# Redesigning a nanobody against a DUF2000 protein

A glutamate projected from a helix of the target, a DUF2000 domain-containing protein from Alphaproteobacteria, and the starting nanobody surrounded it with arginine, tyrosine and isoleucine side chains. Every structure and binding outcome described here was predicted by computer, and none came from an assay.

Target sequence: MPDTTADKPTILIRDDLPTGVKANIGAVLGMSLGHLRPGFIGPDIKDAEGTRFPGITTMPIPVLGVSAERMGQVFEAAGDLPIRVPFTRTALEAKDYTAYQSRVGSESRHEILGLLLCGPRKAVSRLCGHLPLLR

Starting nanobody: QVQLVESGGGLVQAEGSLRLSCLVSGDISDYLIVGWYRQAPGKQREFVARIYFSGTKKYADSVRGRFTISKDNSKKTLYLQMGSLQPEDTAVYYCRLISDEIYWGQGTQVTVSS

Computed backbone of the complex, before any changes:
């Protein structure tokens, strides 16, 4: 019986981007994951003096580096995963979300800069388990 | 190096059937996706059917219900069973595989006469 709480999240980021852009893409895709899998967020806790620490992820989220060519291949091959969220150059360049919506709606080919995958551990590992951590 | 060799194409009457085969040779231990594409004269190459690593299958809307993709791991062969063929299905059909790289076969001609 499949258990979605055992799903493995992974973020892929193009290795040829500036560090600040890589960090931003990771943050943006992490927000999407938190929305799509709110159960990954743990409870609030308090330290020994009662200081509140709001919940963060209960799951490690590996962030892997990938080439431009391989990113496109993984995106295509991940088409049957329950979660496949691309971050494209259009998303990076658009002035606001309305412009982003308009440009994506008129495009059929996309340059993927970041990719959030989440699904069964075996499937995710097959797609990207050999990729190195992002540097 | 991976090589893909298609066979089974030919001339068939409308409403007929054909089964295409794609033999995968070379060192292939892990693939991500296998599938079929086609290119009619004067048109762009288009997606027909694929099998994801999970075993899930996907079809182009134009062939759904008429074509069936399958594979036989023991024979290292990908198949496309094409039924209810129409002249619009006339094209060169290509086998495609993604693993460490993208590999294409040389193509096999399917011609459907009216």
């Amino acid at each position: 019986m499949p258990d979605t709480t055992a799903d493995k999240p992974t973020i892929l980021i193009r290795d040829d981007l500036p560090t600040g852009v890589k960090a931003n893409i990771g943050a943006v895709l992490g927000m999407s994951l938190g929305h799509l899998r709110p159960g990954f967020i743990g409870p609030d806790i308090k330290d020994a003096e009662g200081t509140r620490f709001p919940g963060i992820t209960t799951m490690p989220i590996p962030v892997l580096g990938v080439s431009a060519e391989r990113m496109g291949q993984v995106f295509e091959a991940a088409g049957d995963l329950p979660i496949r969220v691309p971050f494209t150059r259009t998303a990076l360049e658009a002035k606001d979300y309305t412009a982003y919506q308009s440009r994506v709606g008129s495009e059929s080919r996309h340059e993927i800069l970041g990719l959030l995958l989440c699904g069964p551990r075996k499937a995710v590992s097959r797609l990207c388990g050999h990729l190195p951590l992002l540097r | 190096q991976v090589q893909l060799v298609e066979s089974g194409g030919g001339l068939v009457q409308a409403e007929g059937s054909l089964r295409l085969s794609c033999l995968v040779s070379g060192d292939i231990s892990d693939y991500l996706i296998v599938g079929w594409y086609r290119q009619a004269p004067g048109k762009q190459r288009e997606f027909v059917a694929r099998i994801y690593f999970s075993g899930t299958k996907k079809y182009a809307d134009s062939v759904r219900g008429r074509f069936t993709i399958s594979k036989d791991n023991s024979k290292k062969t990908l198949y496309l069973q094409m039924g209810s063929l129409q002249p619009e299905d006339t094209a060169v059909y290509y086998c495609r595989l993604i693993s460490d790289e993208i590999y294409w076969g040389q193509g096999t001609q399917v011609t459907v006469s009216s």

Numbering runs sequentially along each chain and follows no antibody scheme. That glutamate, target Glu76, formed salt bridges with binder Arg50 and Arg96. Nearby, the binder's CDR1 and CDR2 loops covered target Ala77, Ala123, Arg126 and Leu127, CDR2 hydrogen-bonded to target Asp80, and CDR3 met target Arg70 and Gln73. Each variant was made by mutating the running best, initially the starting nanobody.

1. The mutations p.Asp30Glu and p.Arg96Phe brought a large predicted loss. Binder Asp30 had only grazed target Arg126, whereas Arg96 had paired with target Glu76. Phenylalanine cannot form that salt bridge, a plausible cause, although the variant could not be placed reliably enough to check.

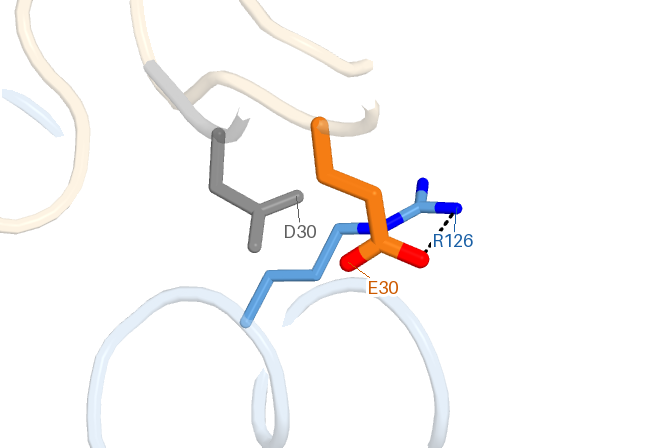
The p.Asp30Glu mutation beside target Arg126, with the old side chain gray, the new one orange and the target blue. Throughout, dashed lines are the polar contacts of just the one model drawn; the discussion ignores those that don't recur across predictions.

2. Together, p.Tyr52Gln, p.Phe53Gln and p.Thr56Lys were strongly disfavored by the calculation. Binder Tyr52 had covered target Ala77, Gly79 and Asp80, Phe53 had rested against target Ala123 and Arg126, and Thr56 had hydrogen-bonded to Asp80. No dependable complex emerged, perhaps because flexible polar chains replaced both rings and a short hydroxyl side chain.

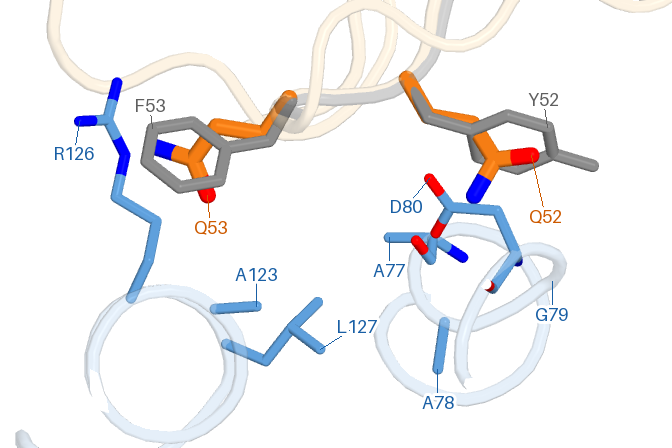
The p.Tyr52Gln and p.Phe53Gln mutations, overlaid on the earlier pose, near target Ala77, Asp80 and Arg126.

3. With p.Tyr31Trp and p.Tyr52Leu, the modelled interface deteriorated sharply, leaving the binder's position uncertain. Binder Tyr31 had bonded to target Arg126 through backbone, which tryptophan could also do. Leucine may have covered too little of the target surface under Tyr52, at least in this version of the binder.

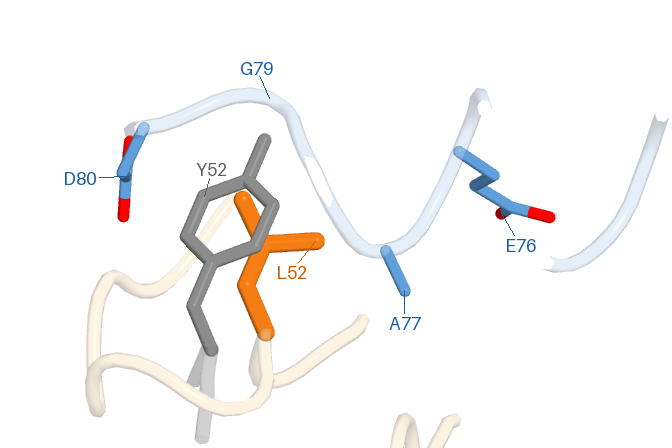
The p.Tyr52Leu mutation with target Glu76, Ala77, Gly79 and Asp80.

4. The pair p.Leu32Met and p.Asp100Ser was predicted to be very harmful. Binder Leu32 had nestled among target Ala77, Arg126 and Leu127, while Asp100 had merely brushed target Arg70 and Gln73. Losing the branched leucine seemed the likelier problem, but there was no trustworthy structure to inspect.

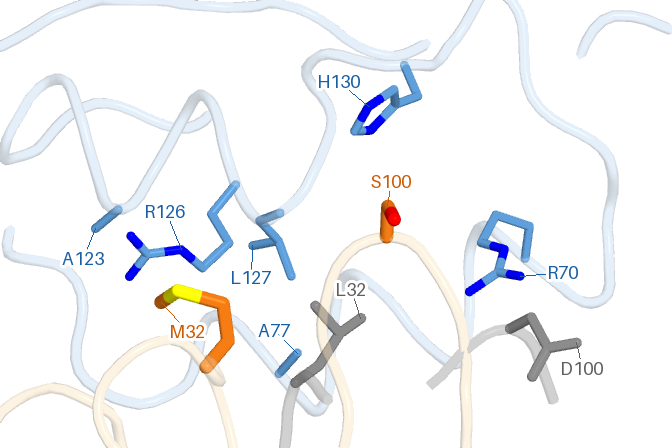
The p.Leu32Met and p.Asp100Ser mutations near target Arg70, Ala77, Arg126 and Leu127.

5. A large predicted loss followed p.Tyr31Gln, p.Leu32Ile and p.Tyr52Glu, and the new contacts could not be resolved. Glutamate at binder position 52 would have brought negative charge to where tyrosine had touched target Asp80. Isoleucine's different branching may also have spoiled the fit against target Ala77 and Leu127.

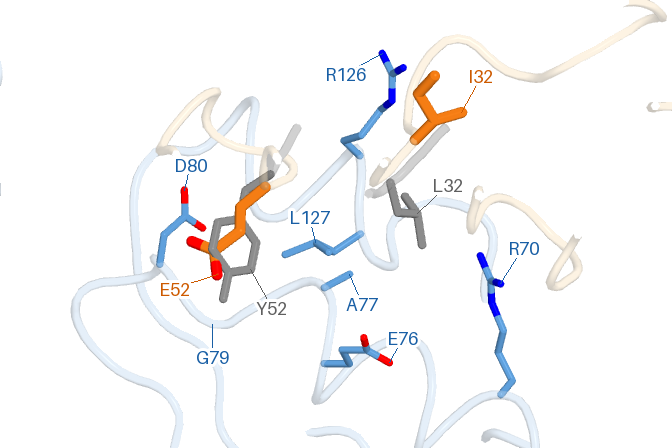
The p.Tyr52Glu and p.Leu32Ile mutations, overlaid on the earlier pose, near target Ala77, Asp80 and Leu127.

6. The calculation heavily disfavored p.Tyr31Arg, p.Ser54His and p.Asp100Tyr, finding no convincing arrangement. Histidine may have been too bulky to replace binder Ser54 as a hydrogen-bond partner for target Asp80, and binder Arg31 would have put positive charge near target Arg126.

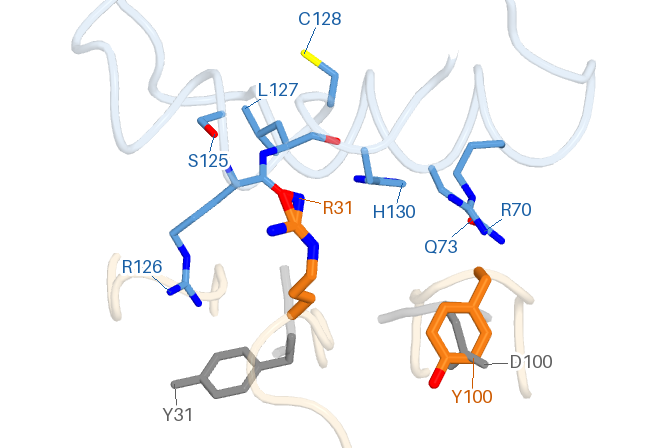
The p.Tyr31Arg and p.Asp100Tyr mutations with target Arg70, Gln73, Arg126 and His130.

7. With p.Phe53Trp and p.Ser99Ala, the modelled interface improved, and this variant became the running best. Binder Trp53 kept the contacts with target Ala123 and Arg126 and also reached Lys122. Binder Ala99 preserved a backbone hydrogen bond to target Arg70, and neighboring Asp100 gained one. The broader ring plausibly helped, though neither mutation was tested alone.

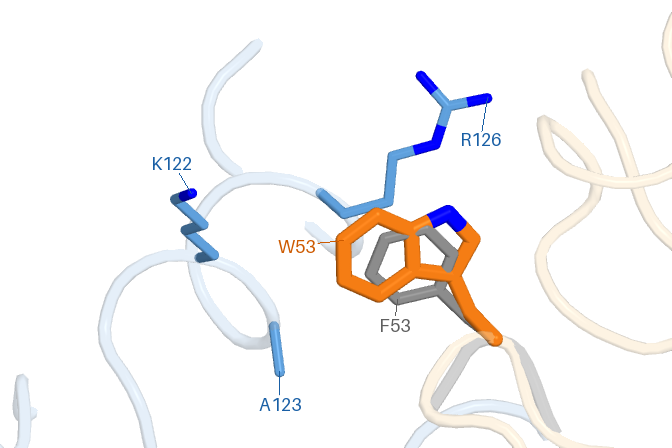
The p.Phe53Trp mutation beside target Lys122, Ala123 and Arg126.

8. Combining p.Tyr52Arg, p.Thr56Ser and p.Asp100Leu produced a steep predicted loss and no reliable placement. The binder gave up its ring over target Ala77, Gly79 and Asp80 and its threonine methyl beside Asp80, while the residue bonded to target Arg70 became hydrophobic. Any attraction between the new arginine and the target's acids apparently failed to compensate.

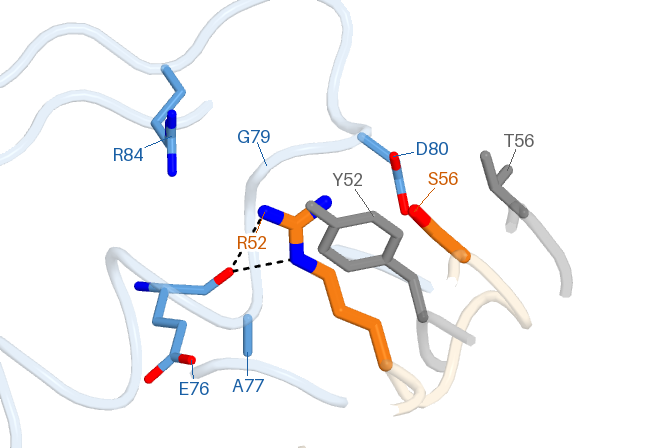
The p.Tyr52Arg and p.Thr56Ser mutations near target Glu76, Asp80 and Arg84.

9. The mutations p.Tyr52Asn and p.Trp53Phe were predicted to be severely harmful, and the binding geometry became uncertain. Binder Phe53 had been compatible with the starting complex, so suspicion fell more on Asn52, a small polar substitute for the ring that had covered target Ala77 and Gly79.

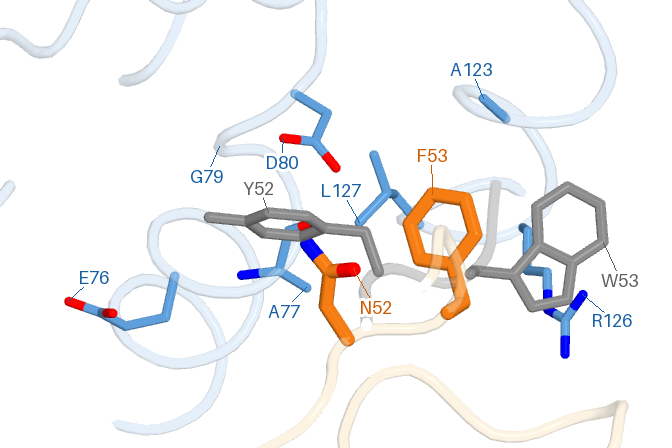
The p.Trp53Phe and p.Tyr52Asn mutations with target Ala77, Asp80, Ala123 and Arg126.

10. The pair p.Ile33Thr and p.Ile98Met was predicted to be harmless but no real help, and was not kept. Binder Thr33 still touched target Ala77 but left Glu76, while Met98 added target Gln73 to that position's Glu76 contact. Hydrogen bonds from binder Tyr37 to target Glu76 and binder Asp100 to target Arg70 disappeared, so gains and losses may have cancelled.

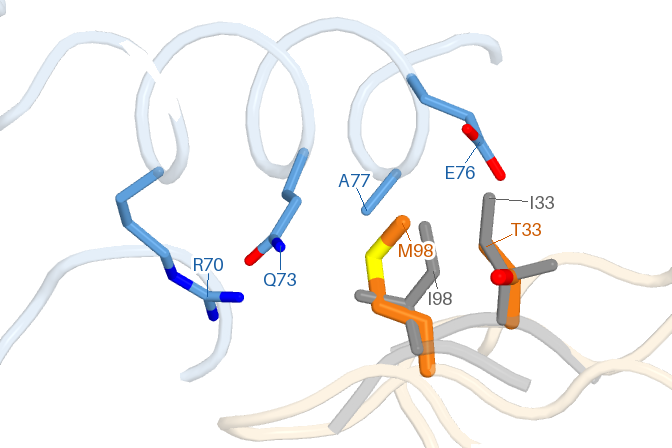
The p.Ile98Met and p.Ile33Thr mutations among target Arg70, Gln73, Glu76 and Ala77.

11. Together, p.Tyr31Trp, p.Tyr52Leu and p.Ile102Glu gave a predicted gain and were carried forward. Binder Trp31 restored a backbone hydrogen bond to target Arg126, Leu52 touched target Glu76 and Ala77 while releasing Gly79 and Asp80, and Glu102 largely withdrew from target Gln73. Binder Trp53 traded target Lys122 for Ala77 and Leu127, and hydrogen-bonded to the Ala77 backbone. The same mutations at 31 and 52 had fared badly in variant 3, so context mattered. Perhaps the smaller leucine let Trp53 settle in, although binder Ala99 and Glu102 also distinguished the two variants.

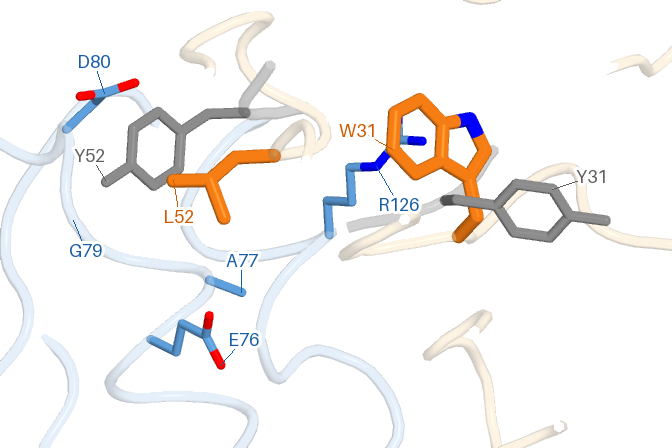
The p.Tyr52Leu and p.Tyr31Trp mutations near target Glu76, Ala77, Asp80 and Arg126.

12. After p.Leu32Trp and p.Thr56Lys, the modelled interface deteriorated drastically and no credible complex remained. Tryptophan probably crowded the space that binder Leu32 had filled among target Ala77, Arg126 and Leu127. Lysine, despite its complementary charge, may have been too long to reproduce the threonine's hydrogen bond to target Asp80.

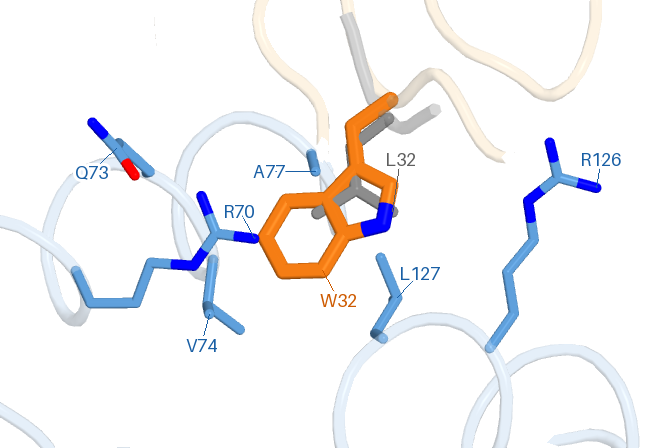
The p.Leu32Trp mutation among target Val74, Ala77, Arg126 and Leu127.

13. The combination p.Leu52Phe, p.Ile98Pro and p.Asp100Glu was strongly disfavored by the calculation. Binder Leu52 had lain against target Glu76 and Ala77, and Ile98 against target Gln73. Proline restricts the backbone and might have distorted CDR3, but without a dependable structure the cause stayed open.

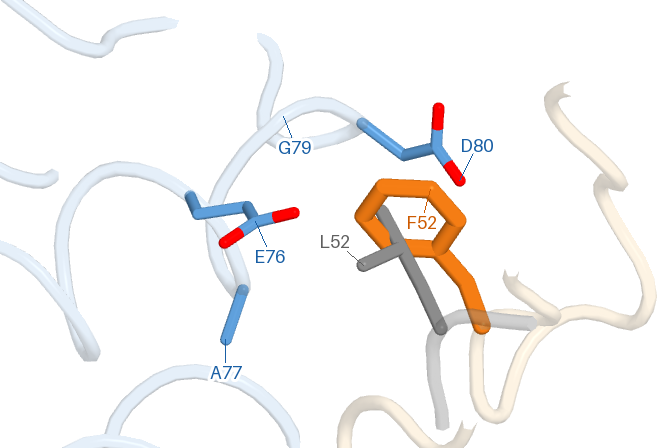
The p.Leu52Phe mutation, overlaid on the earlier pose, with target Glu76, Ala77, Gly79 and Asp80.

14. A predicted loss came with p.Trp53Tyr and p.Asp100Glu. Binder Tyr53 still met target Ala123, Arg126 and Leu127 but lost both the contact and the hydrogen bond with Ala77, and binder Leu52 lost its packing too. Binder Glu100 only skimmed target Arg70 and His130. This suggested that tryptophan's ring NH reached a backbone carbonyl that tyrosine's hydroxyl could not.

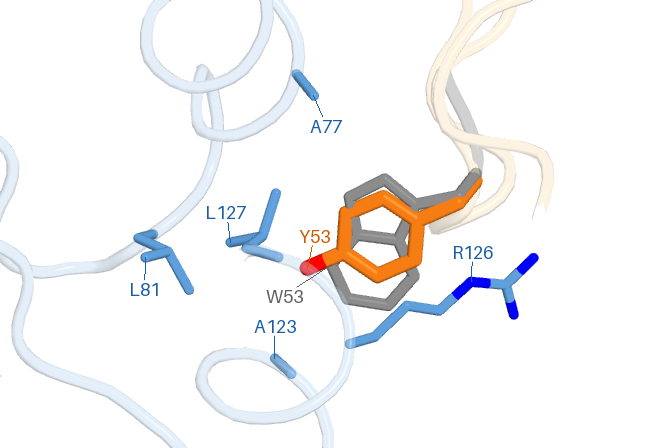
The p.Trp53Tyr mutation with target Ala77, Ala123, Arg126 and Leu127.

15. Introducing p.Arg50Glu and p.Asp100Phe was predicted to be highly harmful. The salt bridge from binder Arg50 to target Glu76 gave way to two negative charges side by side. Their repulsion probably outweighed the new contact between binder Phe100 and target His130.

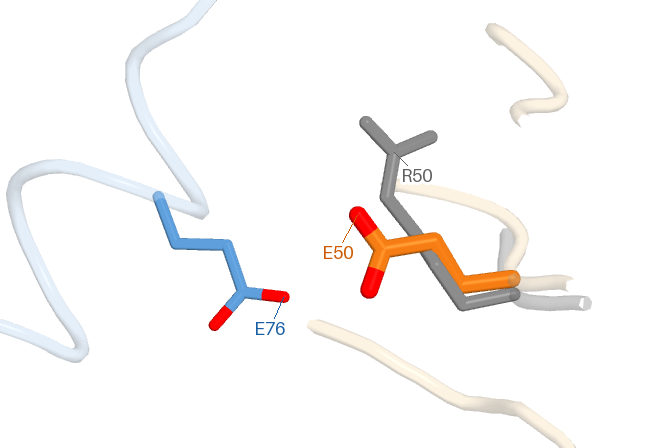
The p.Arg50Glu mutation beside target Glu76.

16. The mutations p.Trp31Asp and p.Trp53Met caused a large predicted loss, with no clear docking arrangement. Methionine lacked the broad face and ring NH that binder Trp53 had presented to target Ala77, a likely cost. Binder Asp31 offered a charge opposite to target Arg126, but its separate effect was unknown.

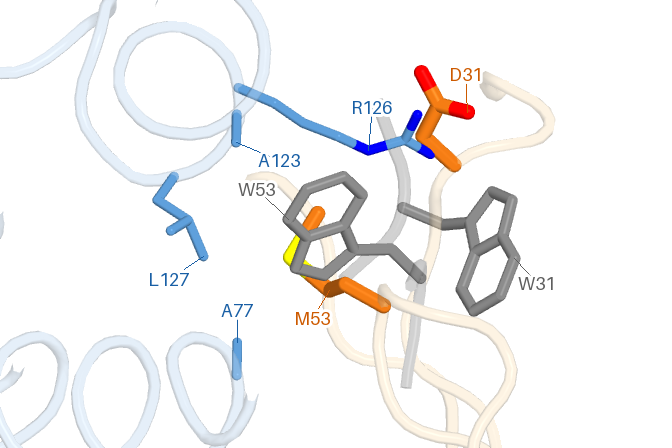
The p.Trp53Met and p.Trp31Asp mutations, overlaid on the earlier pose, near target Ala77, Ala123, Arg126 and Leu127.

17. With p.Ser54Ile and p.Ile98Thr, the modelled interface deteriorated greatly. Binder Ile54 still touched target Asp80 but had no hydroxyl to bond with it, probably leaving the carboxylate poorly satisfied. Binder Thr98 stayed against target Gln73, and a new hydrogen bond from binder Glu102 to Gln73 did not rescue the variant.

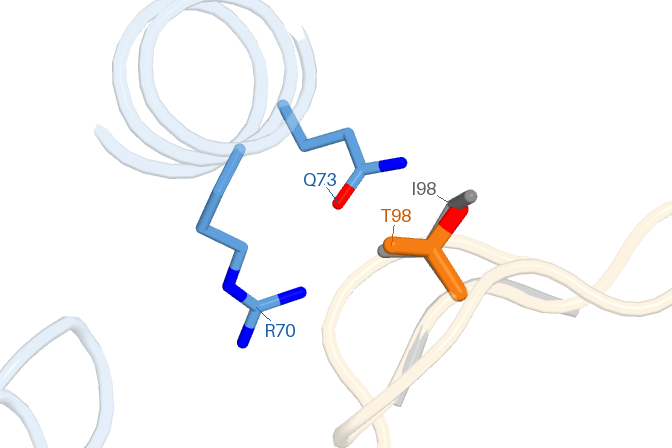
The p.Ile98Thr mutation near target Arg70 and Gln73.

18. The pair p.Ser54Thr and p.Asp100Arg was favored by the calculation and joined the running best. Binder Thr54 added a methyl while keeping the hydrogen bond to target Asp80. Binder Arg100 leaned against target His130, whereas aspartate had scarcely reached target Arg70. Either change may have outweighed the packing that binder Leu52 and Trp53 lost at target Ala77.

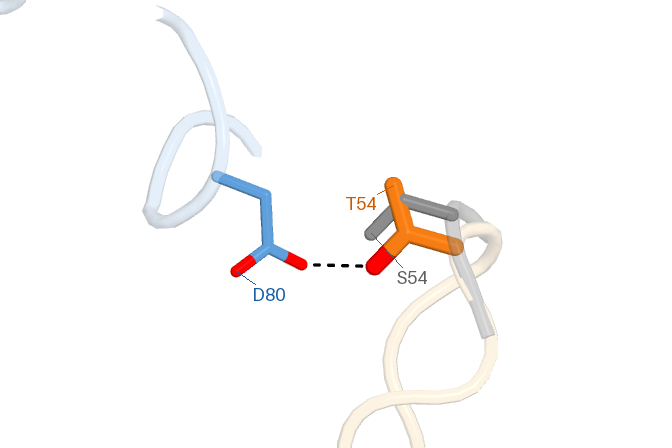
The p.Ser54Thr mutation beside target Asp80.

Variant 18 was the overall best, a large predicted gain over the start with a confidently modelled interface. It carried p.Tyr31Trp, p.Tyr52Leu, p.Phe53Trp, p.Ser54Thr, p.Ser99Ala, p.Asp100Arg and p.Ile102Glu.

Final nanobody: QVQLVESGGGLVQAEGSLRLSCLVSGDISDWLIVGWYRQAPGKQREFVARILWTGTKKYADSVRGRFTISKDNSKKTLYLQMGSLQPEDTAVYYCRLIAREEYWGQGTQVTVSS

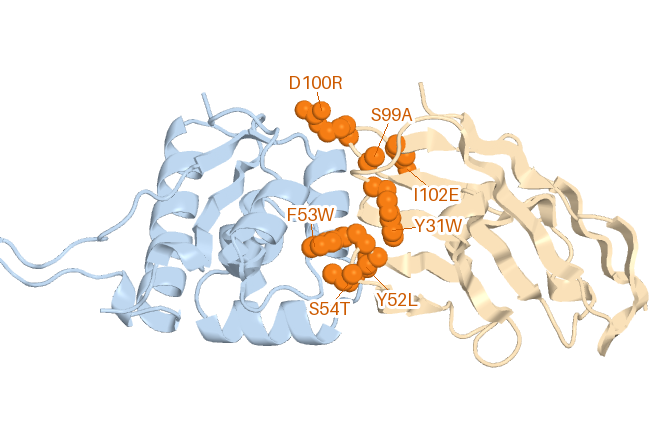
The whole final complex, with the target pale blue, the binder pale orange and side chains that differ from the start as orange spheres.

For this target, the predictions favored well-fitted hydrophobic packing flanked by partners for its acids. In the binder, that meant leucine at 32 and tryptophan at 53 against target Arg126 and Leu127, with the tryptophan also bonding to the target's Ala77 backbone. It also meant arginine at 50 opposite target Glu76, and small hydroxyl side chains at 54 and 56 for target Asp80. Binder positions 31 and 99 contributed backbone hydrogen bonds, Ile33, Ile98 and Arg100 extended the packing, and leucine at 52 was favored only in a design containing Trp53.

The predictions argued against an acid at binder position 50 and against losing the hydroxyl at 54. Variants that replaced binder Leu32, Trp53 or Arg96, or introduced a polar non-aromatic residue at 52, lysine at 56 or proline at 98, were also disfavored. Because mutations always came in groups, these preferences remained inferences, and a retained mutation was not necessarily useful: binder Glu102 ended up near the like charge of target Glu69.